# Fitting a minibinder to a thioredoxin-domain protein

How can a small helical protein cover a surface where oily side chains lie among charges of both signs? Nonpolar groups tend to favor burial, while charged groups need water or an opposite charge. The strands, helix and loops of this site, on a thioredoxin domain-containing protein from Campylobacterales, present both demands.

Target sequence: MIQIENEKELKKAISENQAIILYFSGDNCSVCKVLKPKIETEVSKNFPKMKLFEIKTDISKELSSHFSVFSIPTIVVLFDKKEFKRYGRNISLSLFIEEIRRIYNLMDGI

Starting binder, 74 residues: SRERERRKLERQLKELAKEPGAEELFIAGLLGRLYTRKGIISAEEFDELMMKLVSDSEEKQEGVRRVYEEVKRD

A model of the two together, with the target as the first chain:
């Protein structure tokens, strides 16, 4: 995952990419460590044109506050600069993929 | 052709308008912004298409009006 450490990097990531996933995590989060490779694998396999970024909340508390992220892990999906959905630690990977695929396919056809 | 792309958009919007929840309104806004940016339709043409599809429901019209404001600002 590409690291985002400040607001300038976040704004660039959102402005340059029509479809992104933001992974809010932390180094002392065992659930985050288990989930991270699963998200990386599923996104790479299913959505190769989407960009996947990591925001570590202990480094970038301003960014987590900006997105109203109060617990980790949190996954935020944006299309065309707008938040589509967010998912917490109880994410269903199959539902996550299903919900994103509908919009991903529509954008890919444009 | 531009006309073919417009017809494709109309079919997609028609499906979304059947039961427009939050996800369907998000998708309609996204399609409206992308097709307008490409010059396939104007924001006004997009609004006409959406309002025609929800003409029988004042509740649906309010959601669509918010989507149009997002597309117009874009």
């Amino acid at each position: 995952m590409i690291q985002i450490e400040n607001e300038k990097e976040l704004k660039k990531a959102i402005s340059e990419n029509q479809a992104i996933i933001l992974y809010f995590s932390g180094d002392n989060c065992s659930v985050c460590k288990v989930l991270k490779p699963k998200i990386e694998t599923e996104v790479s396999k299913n959505f190769p044109k989407m960009k996947l970024f990591e925001i570590k909340t202990d480094i970038s508390k301003e960014l987590s506050s900006h997105f109203s992220v109060f617990s980790i892990p949190t996954i935020v999906v944006l299309f065309d600069k707008k938040e589509f959905k967010r998912y917490g630690r109880n994410i269903s990977l199959s539902l996550f993929i299903e919900e994103i695929r509908r919009i991903y396919n529509l954008m890919d056809g444009i | 052709s531009r006309e073919r792309e417009r017809r494709k958009l109309e079919r997609q919007l028609k499906e979304l308008a059947k039961e427009p929840g939050a996800e369907e309104l998000f998708i309609a806004g996204l399609l409206g912004r992308l097709y307008t940016r490409k010059g396939i339709i104007s924001a006004e043409e997009f609004d006409e298409l959406m309002m025609k599809l929800v003409s029988d429901s004042e509740e649906k019209q309010e959601g669509v009006r918010r989507v149009y404001e997002e597309v117009k600002r874009d």

All structures and outcomes here are computed predictions, and none has been measured in an experiment. A script makes each variant by editing the best design so far, called the incumbent. Residues belong to the binder unless marked as the target's.

## The second helix and its flanks

Problem: On helix 2, Glu24 forms a salt bridge with target Arg102, and Arg37 with target Asp80. Is p.Glu24Asp/p.Arg37Glu beneficial, detrimental or neutral?

Solution: Strongly detrimental, by prediction. Asp24 keeps its bridge, but Glu37 puts a negative charge beside target Asp80. Turning attraction into repulsion is the likely cost, though neither edit is tested alone.

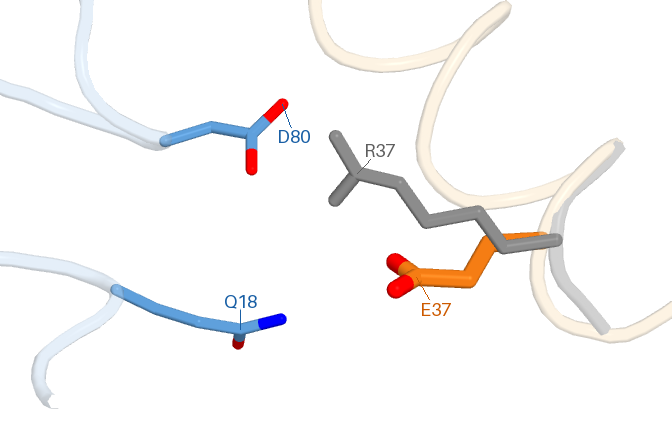
The p.Arg37Glu edit near target Gln18 and Asp80, with the old side chain gray, the new one orange and target residues blue. Each close-up shows one of several predicted models, with close polar atoms joined by dashes; the text follows the consensus of the predictions, so the two can differ.

Problem: Phe26 nestles against target Phe79, Lys82, Glu83, Phe84 and Ile103. Arg33, also on helix 2, pairs with target Asp80 and lies against the like-charged target Lys82. Is p.Phe26Leu/p.Arg33Asn at least as good as the incumbent?

Solution: No, it is predicted to fall far short. No reliable bound arrangement emerges, so new contacts cannot be read. Losing the ring, the bridge or both could be responsible.

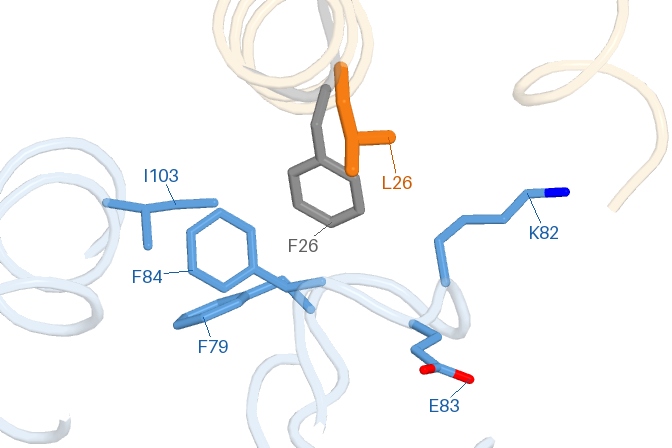
The p.Phe26Leu edit with target Phe79, Lys82, Glu83, Phe84 and Ile103.

Problem: Lys8, on helix 1, hydrogen-bonds to the backbone of target Gly109, while Pro20, in a loop, has no lasting target contact. With p.Lys8Arg/p.Pro20Ala, does the binder hold on more firmly?

Solution: Yes, more firmly in the model, and this becomes the incumbent. Neither new residue touches the target consistently, but Gln12 now meets target Leu106 and Leu30 meets target Phe79. Either edit may let the helices settle differently.

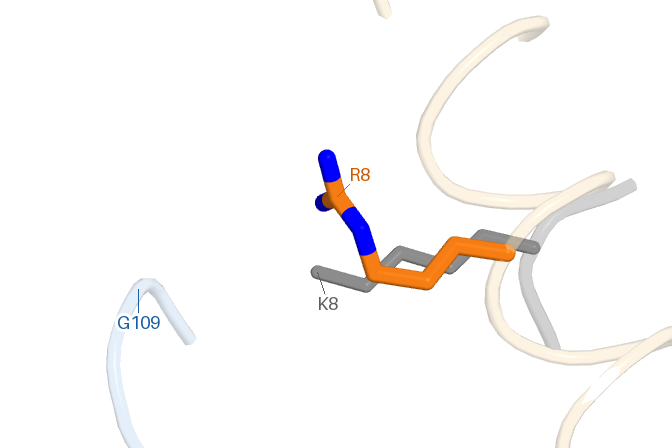
The p.Lys8Arg edit beside target Gly109.

Problem: Leu34, on helix 2, rests against target Met107 and Ile110. Would you keep the p.Leu34Lys variant or drop it?

Solution: Drop it; predicted binding suffers. Lys34 only grazes target Met107 through Ile110, and Gln12, Glu23 and Lys38 each lose an interaction. A charged tip probably suits these oily neighbors less well than leucine does.

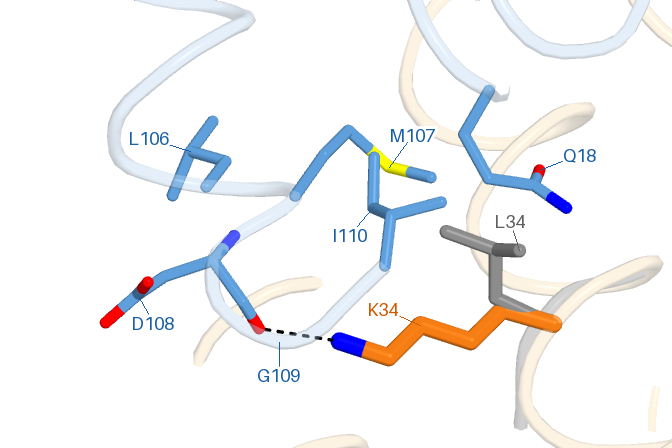
The p.Leu34Lys edit with target Gln18 and Leu106 through Ile110.

Problem: Leu16, on helix 1, just brushes target Arg102, and Arg37 pairs with target Asp80. If we make p.Leu16Glu/p.Arg37Lys, do we lose affinity?

Solution: Yes, computed affinity falls. Lys37 keeps its bridge and Glu16 forms one with target Arg102, but that arginine loses its bridge to Glu24 and its packing with Ile27. The new acid may simply divert it from existing partners, although Lys37 could also contribute.

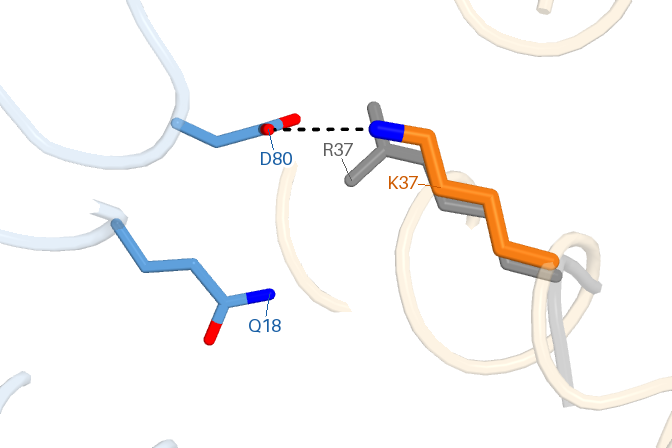
The p.Arg37Lys edit near target Gln18 and Asp80.

## Around the target's strands and beyond

Problem: Glu70, on helix 4, scarcely reaches target Lys82. Choose a label for p.Glu70Asp: beneficial, detrimental or neutral?

Solution: Neutral, as modelled, and the incumbent stays. Asp70 forms a salt bridge with target Lys82, perhaps worth little because water competes for both charges.

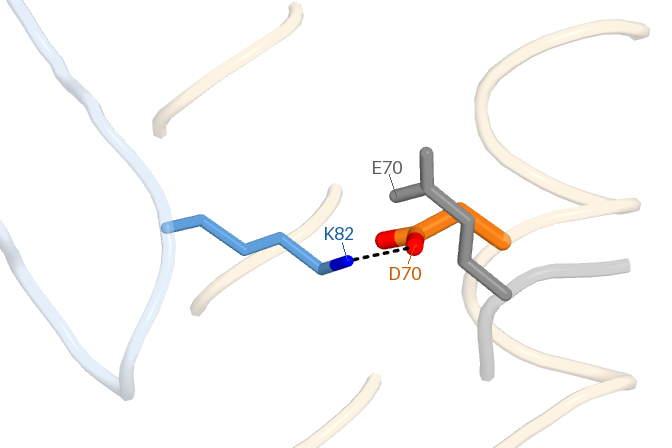
The p.Glu70Asp edit beside target Lys82.

Problem: The Phe26 ring lies against the target's strands, including Phe79 and Phe84. You need a binder at least as good as the incumbent. Does p.Phe26Tyr clear that bar?

Solution: No, its predicted binding is far poorer. Tyr26 hydrogen-bonds to the backbone of target Lys82, and Arg33 and Arg73 gain hydrogen bonds too, but the ring loses target Phe79. The hydroxyl may displace it from a snug nonpolar fit.

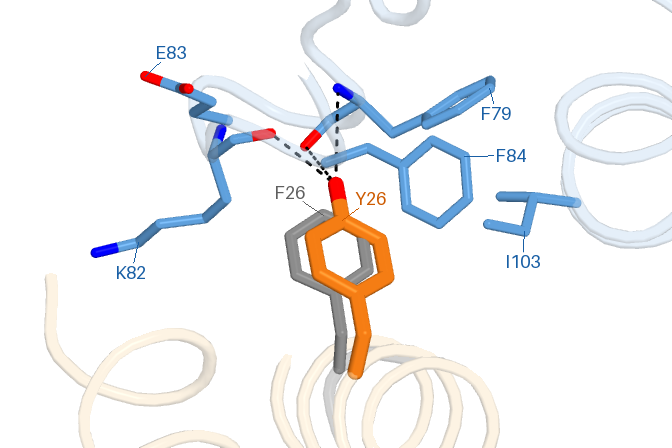
The p.Phe26Tyr edit among target Phe79, Lys82, Glu83, Phe84 and Ile103.

Problem: Thr36 sits on helix 2 without a regular target partner. Does p.Thr36Lys give a firmer hold?

Solution: Yes, the predicted hold is firmer, and this variant becomes the incumbent. Lys36 has no regular partner either, so contacts do not explain the gain. Lysine's greater tendency to form helices is one possibility.

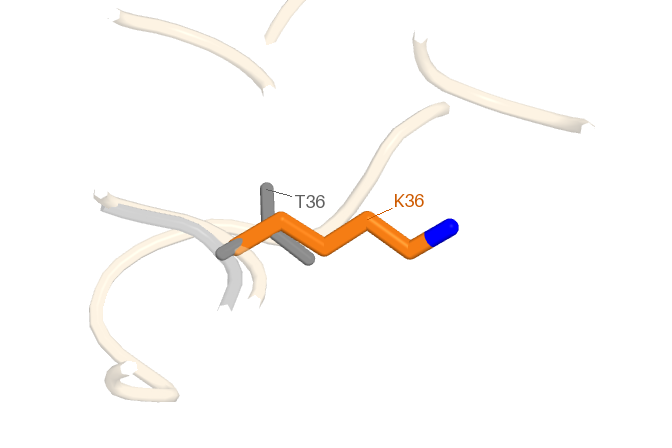
The p.Thr36Lys edit, with no target residue near enough to draw.

Problem: Phe26 spans the patch from target Phe79 and Phe84 to target Ile103. Would you keep or drop p.Phe26Met?

Solution: Drop it; modelled binding weakens. Met26 retains only target Phe84, although Gln12 gains a hydrogen bond to the backbone of target Leu106. A flexible nonpolar chain apparently cannot replace the ring's broad face.

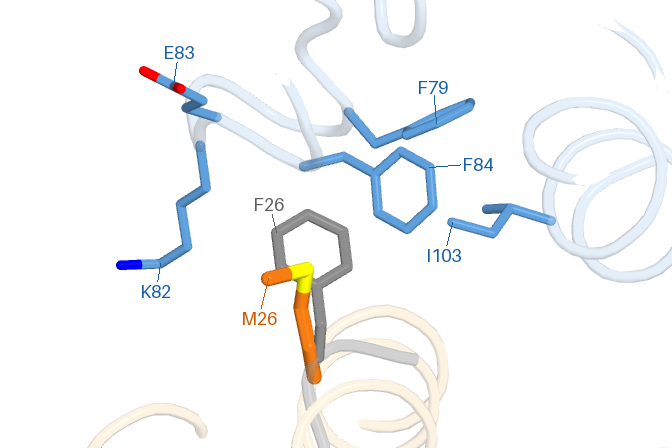
The p.Phe26Met edit with target Phe79, Phe84, Ile103 and their neighbors.

Problem: Next to Phe26 and its patch, Ile27 touches target Arg102, Ile103 and Leu106. Does p.Phe26Met/p.Ile27Phe cost us affinity?

Solution: Yes, expected affinity falls sharply. Met26 again holds only target Phe84. Phe27 keeps isoleucine's partners and adds target Phe84, and Glu70 bridges to target Lys82. Since p.Phe26Met alone costs less, the neighboring ring seems to add harm here, perhaps through its bulk.

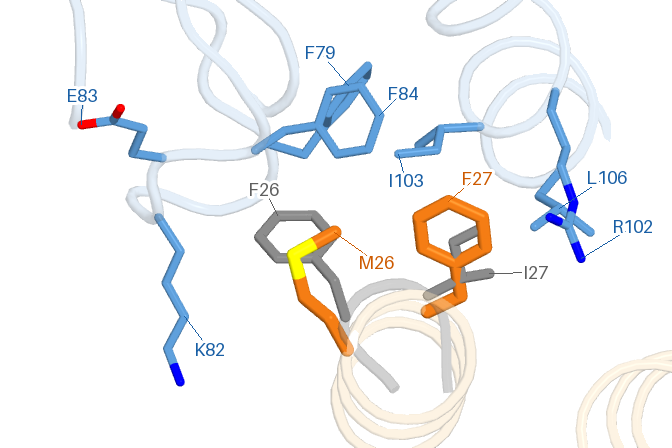
The p.Phe26Met/p.Ile27Phe edits with target residues including Phe84, Arg102, Ile103 and Leu106.

Problem: Glu70 makes only glancing contact with target Lys82. Is p.Glu70Leu beneficial, detrimental or neutral?

Solution: Severely detrimental in the prediction. Leu70 has no persistent target contact, and so small a change hardly explains the loss. Because aspartate is tolerated, negative charge here may matter to the fold or to longer-range attraction.

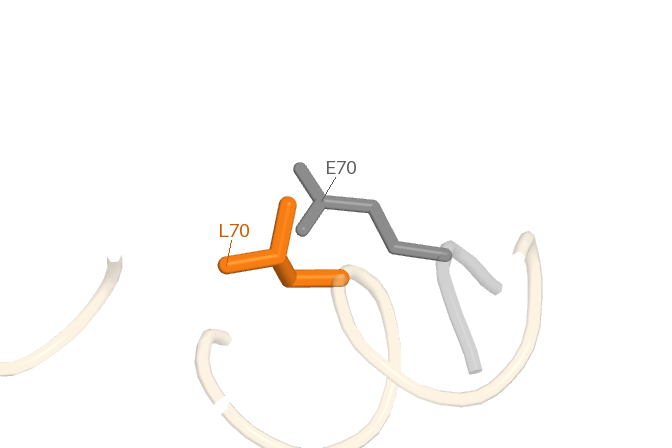
The p.Glu70Leu edit, with the old binder laid onto the new pose and no target residue near enough to draw.

Problem: Phe26 contacts target Phe79, Ile103 and Lys82 through Phe84. Does p.Phe26His at least match the incumbent?

Solution: No, it falls far below in predicted binding. His26 keeps only target Phe84, and Ile27 loses target Arg102, though Leu30 gains target Ile103. This ring is probably too small and polar for the patch.

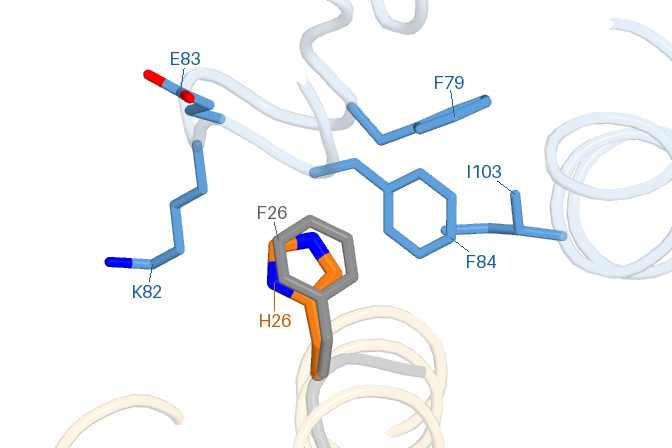
The p.Phe26His edit facing target Phe79, Lys82, Glu83, Phe84 and Ile103.

Problem: The incumbent now carries Lys36, and Glu70 still only skims target Lys82. Does p.Glu70Asp tighten the hold in this setting?

Solution: No, the computed hold is about as firm as before, and the edit is not adopted. The bridge to target Lys82 forms again and again seems to add little.

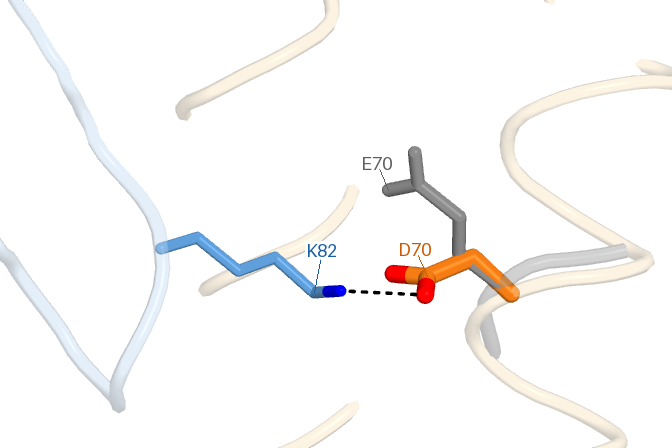
The p.Glu70Asp edit next to target Lys82.

Problem: Phe26 covers target Phe79, Phe84 and Ile103, with the positive target Lys82 alongside. Keep or drop p.Phe26Asp?

Solution: Drop it; predicted binding suffers greatly. The binder can no longer be placed with confidence. A short acid would probably leave the oily patch uncovered and be costly to bury.

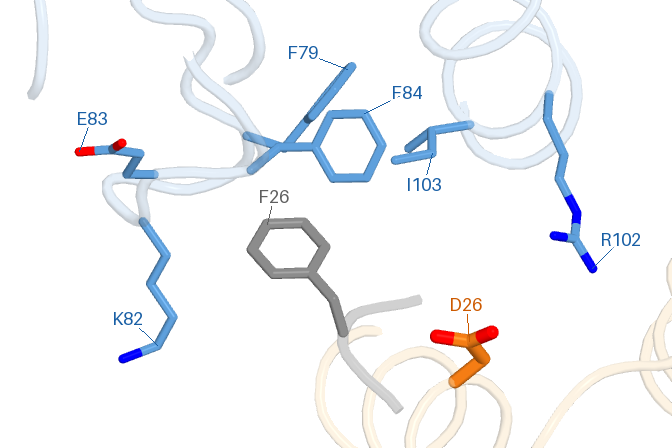
The p.Phe26Asp variant laid onto the earlier design's pose, near target Phe79, Lys82, Phe84, Arg102 and Ile103.

Problem: Asp47 and Lys52, on helix 3, make no sustained target contact. Do we lose affinity with p.Asp47Phe/p.Lys52Arg?

Solution: No, predicted affinity is about the same, and the incumbent stays. Neither replacement engages the target, which probably explains the tolerance.

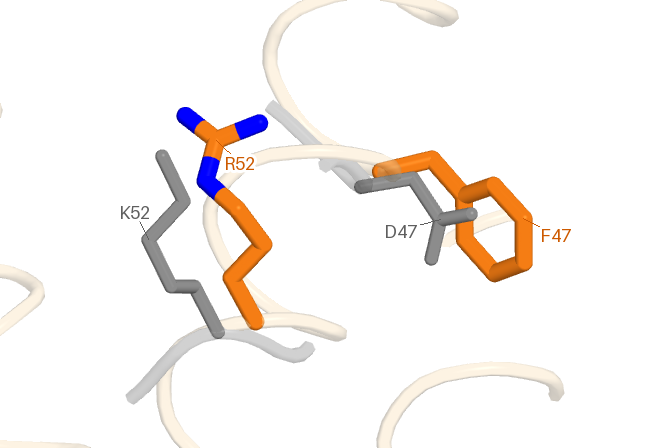
The p.Asp47Phe/p.Lys52Arg edits, with no target residue near enough to draw.

## The target's helix and tail

Problem: Leu30, on helix 2, leans on target Asp80 and Met107. Which label fits p.Leu30Val: beneficial, detrimental or neutral?

Solution: Beneficial, by prediction, and it becomes the incumbent. Val30 keeps target Met107, which Leu31 now also reaches. Gln12 hydrogen-bonds to the backbone of target Leu106, and the charge of Arg33 no longer crowds target Lys82. The smaller side chain may let its neighbors seat more closely.

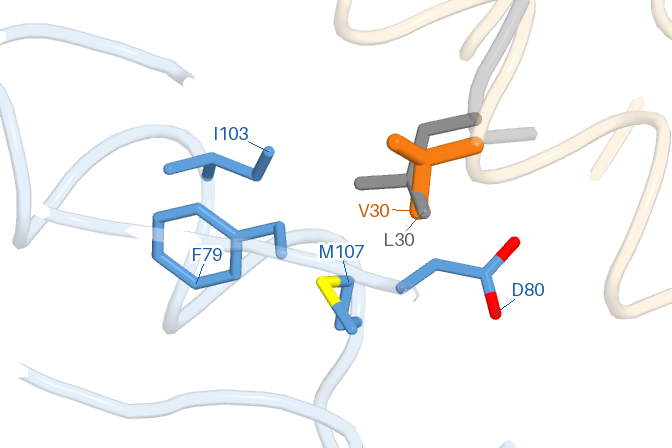
The p.Leu30Val edit with target Phe79, Asp80, Ile103 and Met107.

Problem: Gln12, on helix 1, lies against target Leu106 and hydrogen-bonds to its backbone. Does p.Gln12Phe meet the incumbent's standard?

Solution: No, it is predicted to fall short. Phe12 still touches that leucine but cannot make the bond. Arg8 loses its own bond there, and Leu31 leaves target Met107. The amide probably helps position this edge.

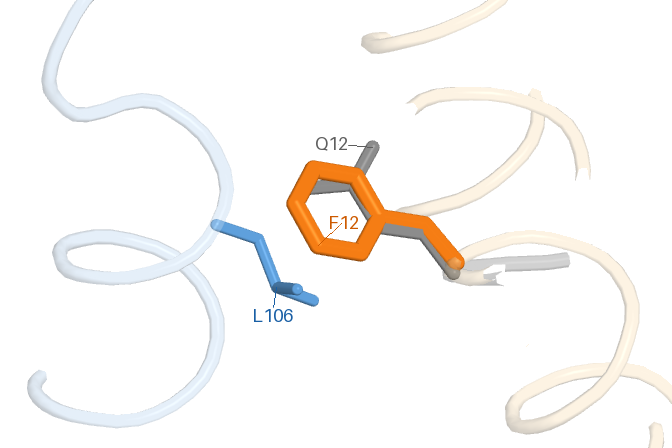
The p.Gln12Phe edit beside target Leu106.

Problem: Tyr35, on helix 2, rests on target Ile110. Does the binder grip more firmly with p.Tyr35Met?

Solution: No, much less firmly in the model. Met35 still touches target Ile110, but Arg8 trades backbone bonds at target Leu106 and Asp108 for target Gly109, and Gln12 loses its hydrogen bond. New contacts, Glu19 with target Arg102 and Val30 with target Phe79, do not compensate. Tyrosine may help hold the target's tail in place.

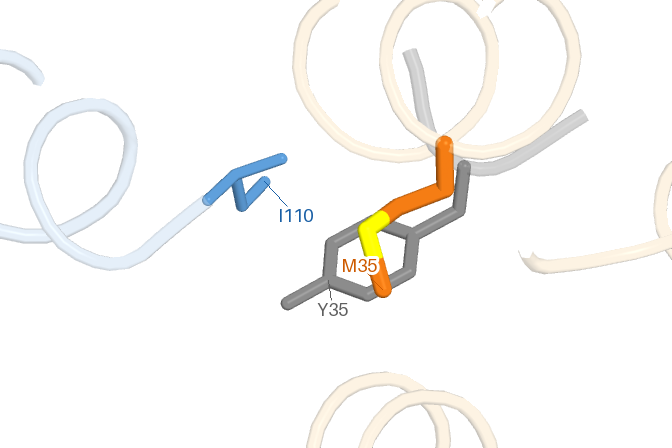
The p.Tyr35Met edit beside target Ile110.

## The whole interface

The best design carries p.Lys8Arg/p.Pro20Ala/p.Leu30Val/p.Thr36Lys. Its interface is modelled with confidence, and it is predicted to bind far better than the start.

Final sequence: SRERERRRLERQLKELAKEAGAEELFIAGVLGRLYKRKGIISAEEFDELMMKLVSDSEEKQEGVRRVYEEVKRD

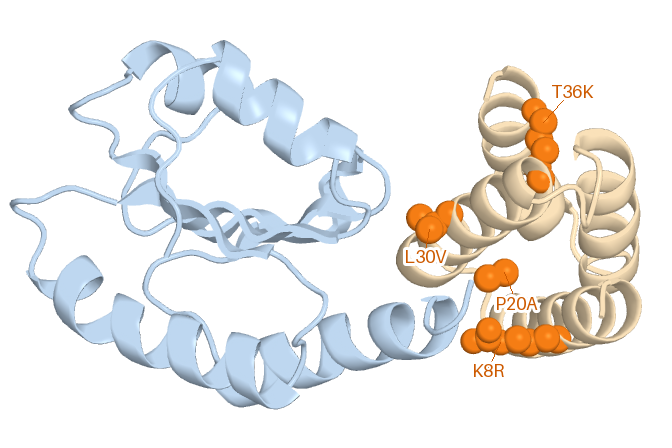
The final complex, with the target pale blue, the binder pale orange and side chains that differ from the start as orange spheres.

The predictions favor an interface carried by helix 2, with phenylalanine at position 26 covering target Phe79, Phe84 and Ile103. Ile27 meets target Ile103, the compact Val30 and Leu31 meet target Met107, and Leu34 and Tyr35 cover target Ile110. Around this nonpolar strip, the favored design pairs Glu23 with target Lys85, Glu23 and Glu24 with target Arg102, and Arg33 and Arg37 with target Asp80. Arg8 and Gln12 donate hydrogen bonds to the target's backbone near its tail. Despite little or no direct contact, lysine is preferred to threonine at position 36, and an acid to leucine at 70.

The predictions argue against replacing Phe26, even with tyrosine, and against lysine at 34, methionine at 35, phenylalanine at 12 and probably an acid at 37. They give little reason to add a salt bridge or hydrogen bond at the expense of existing packing.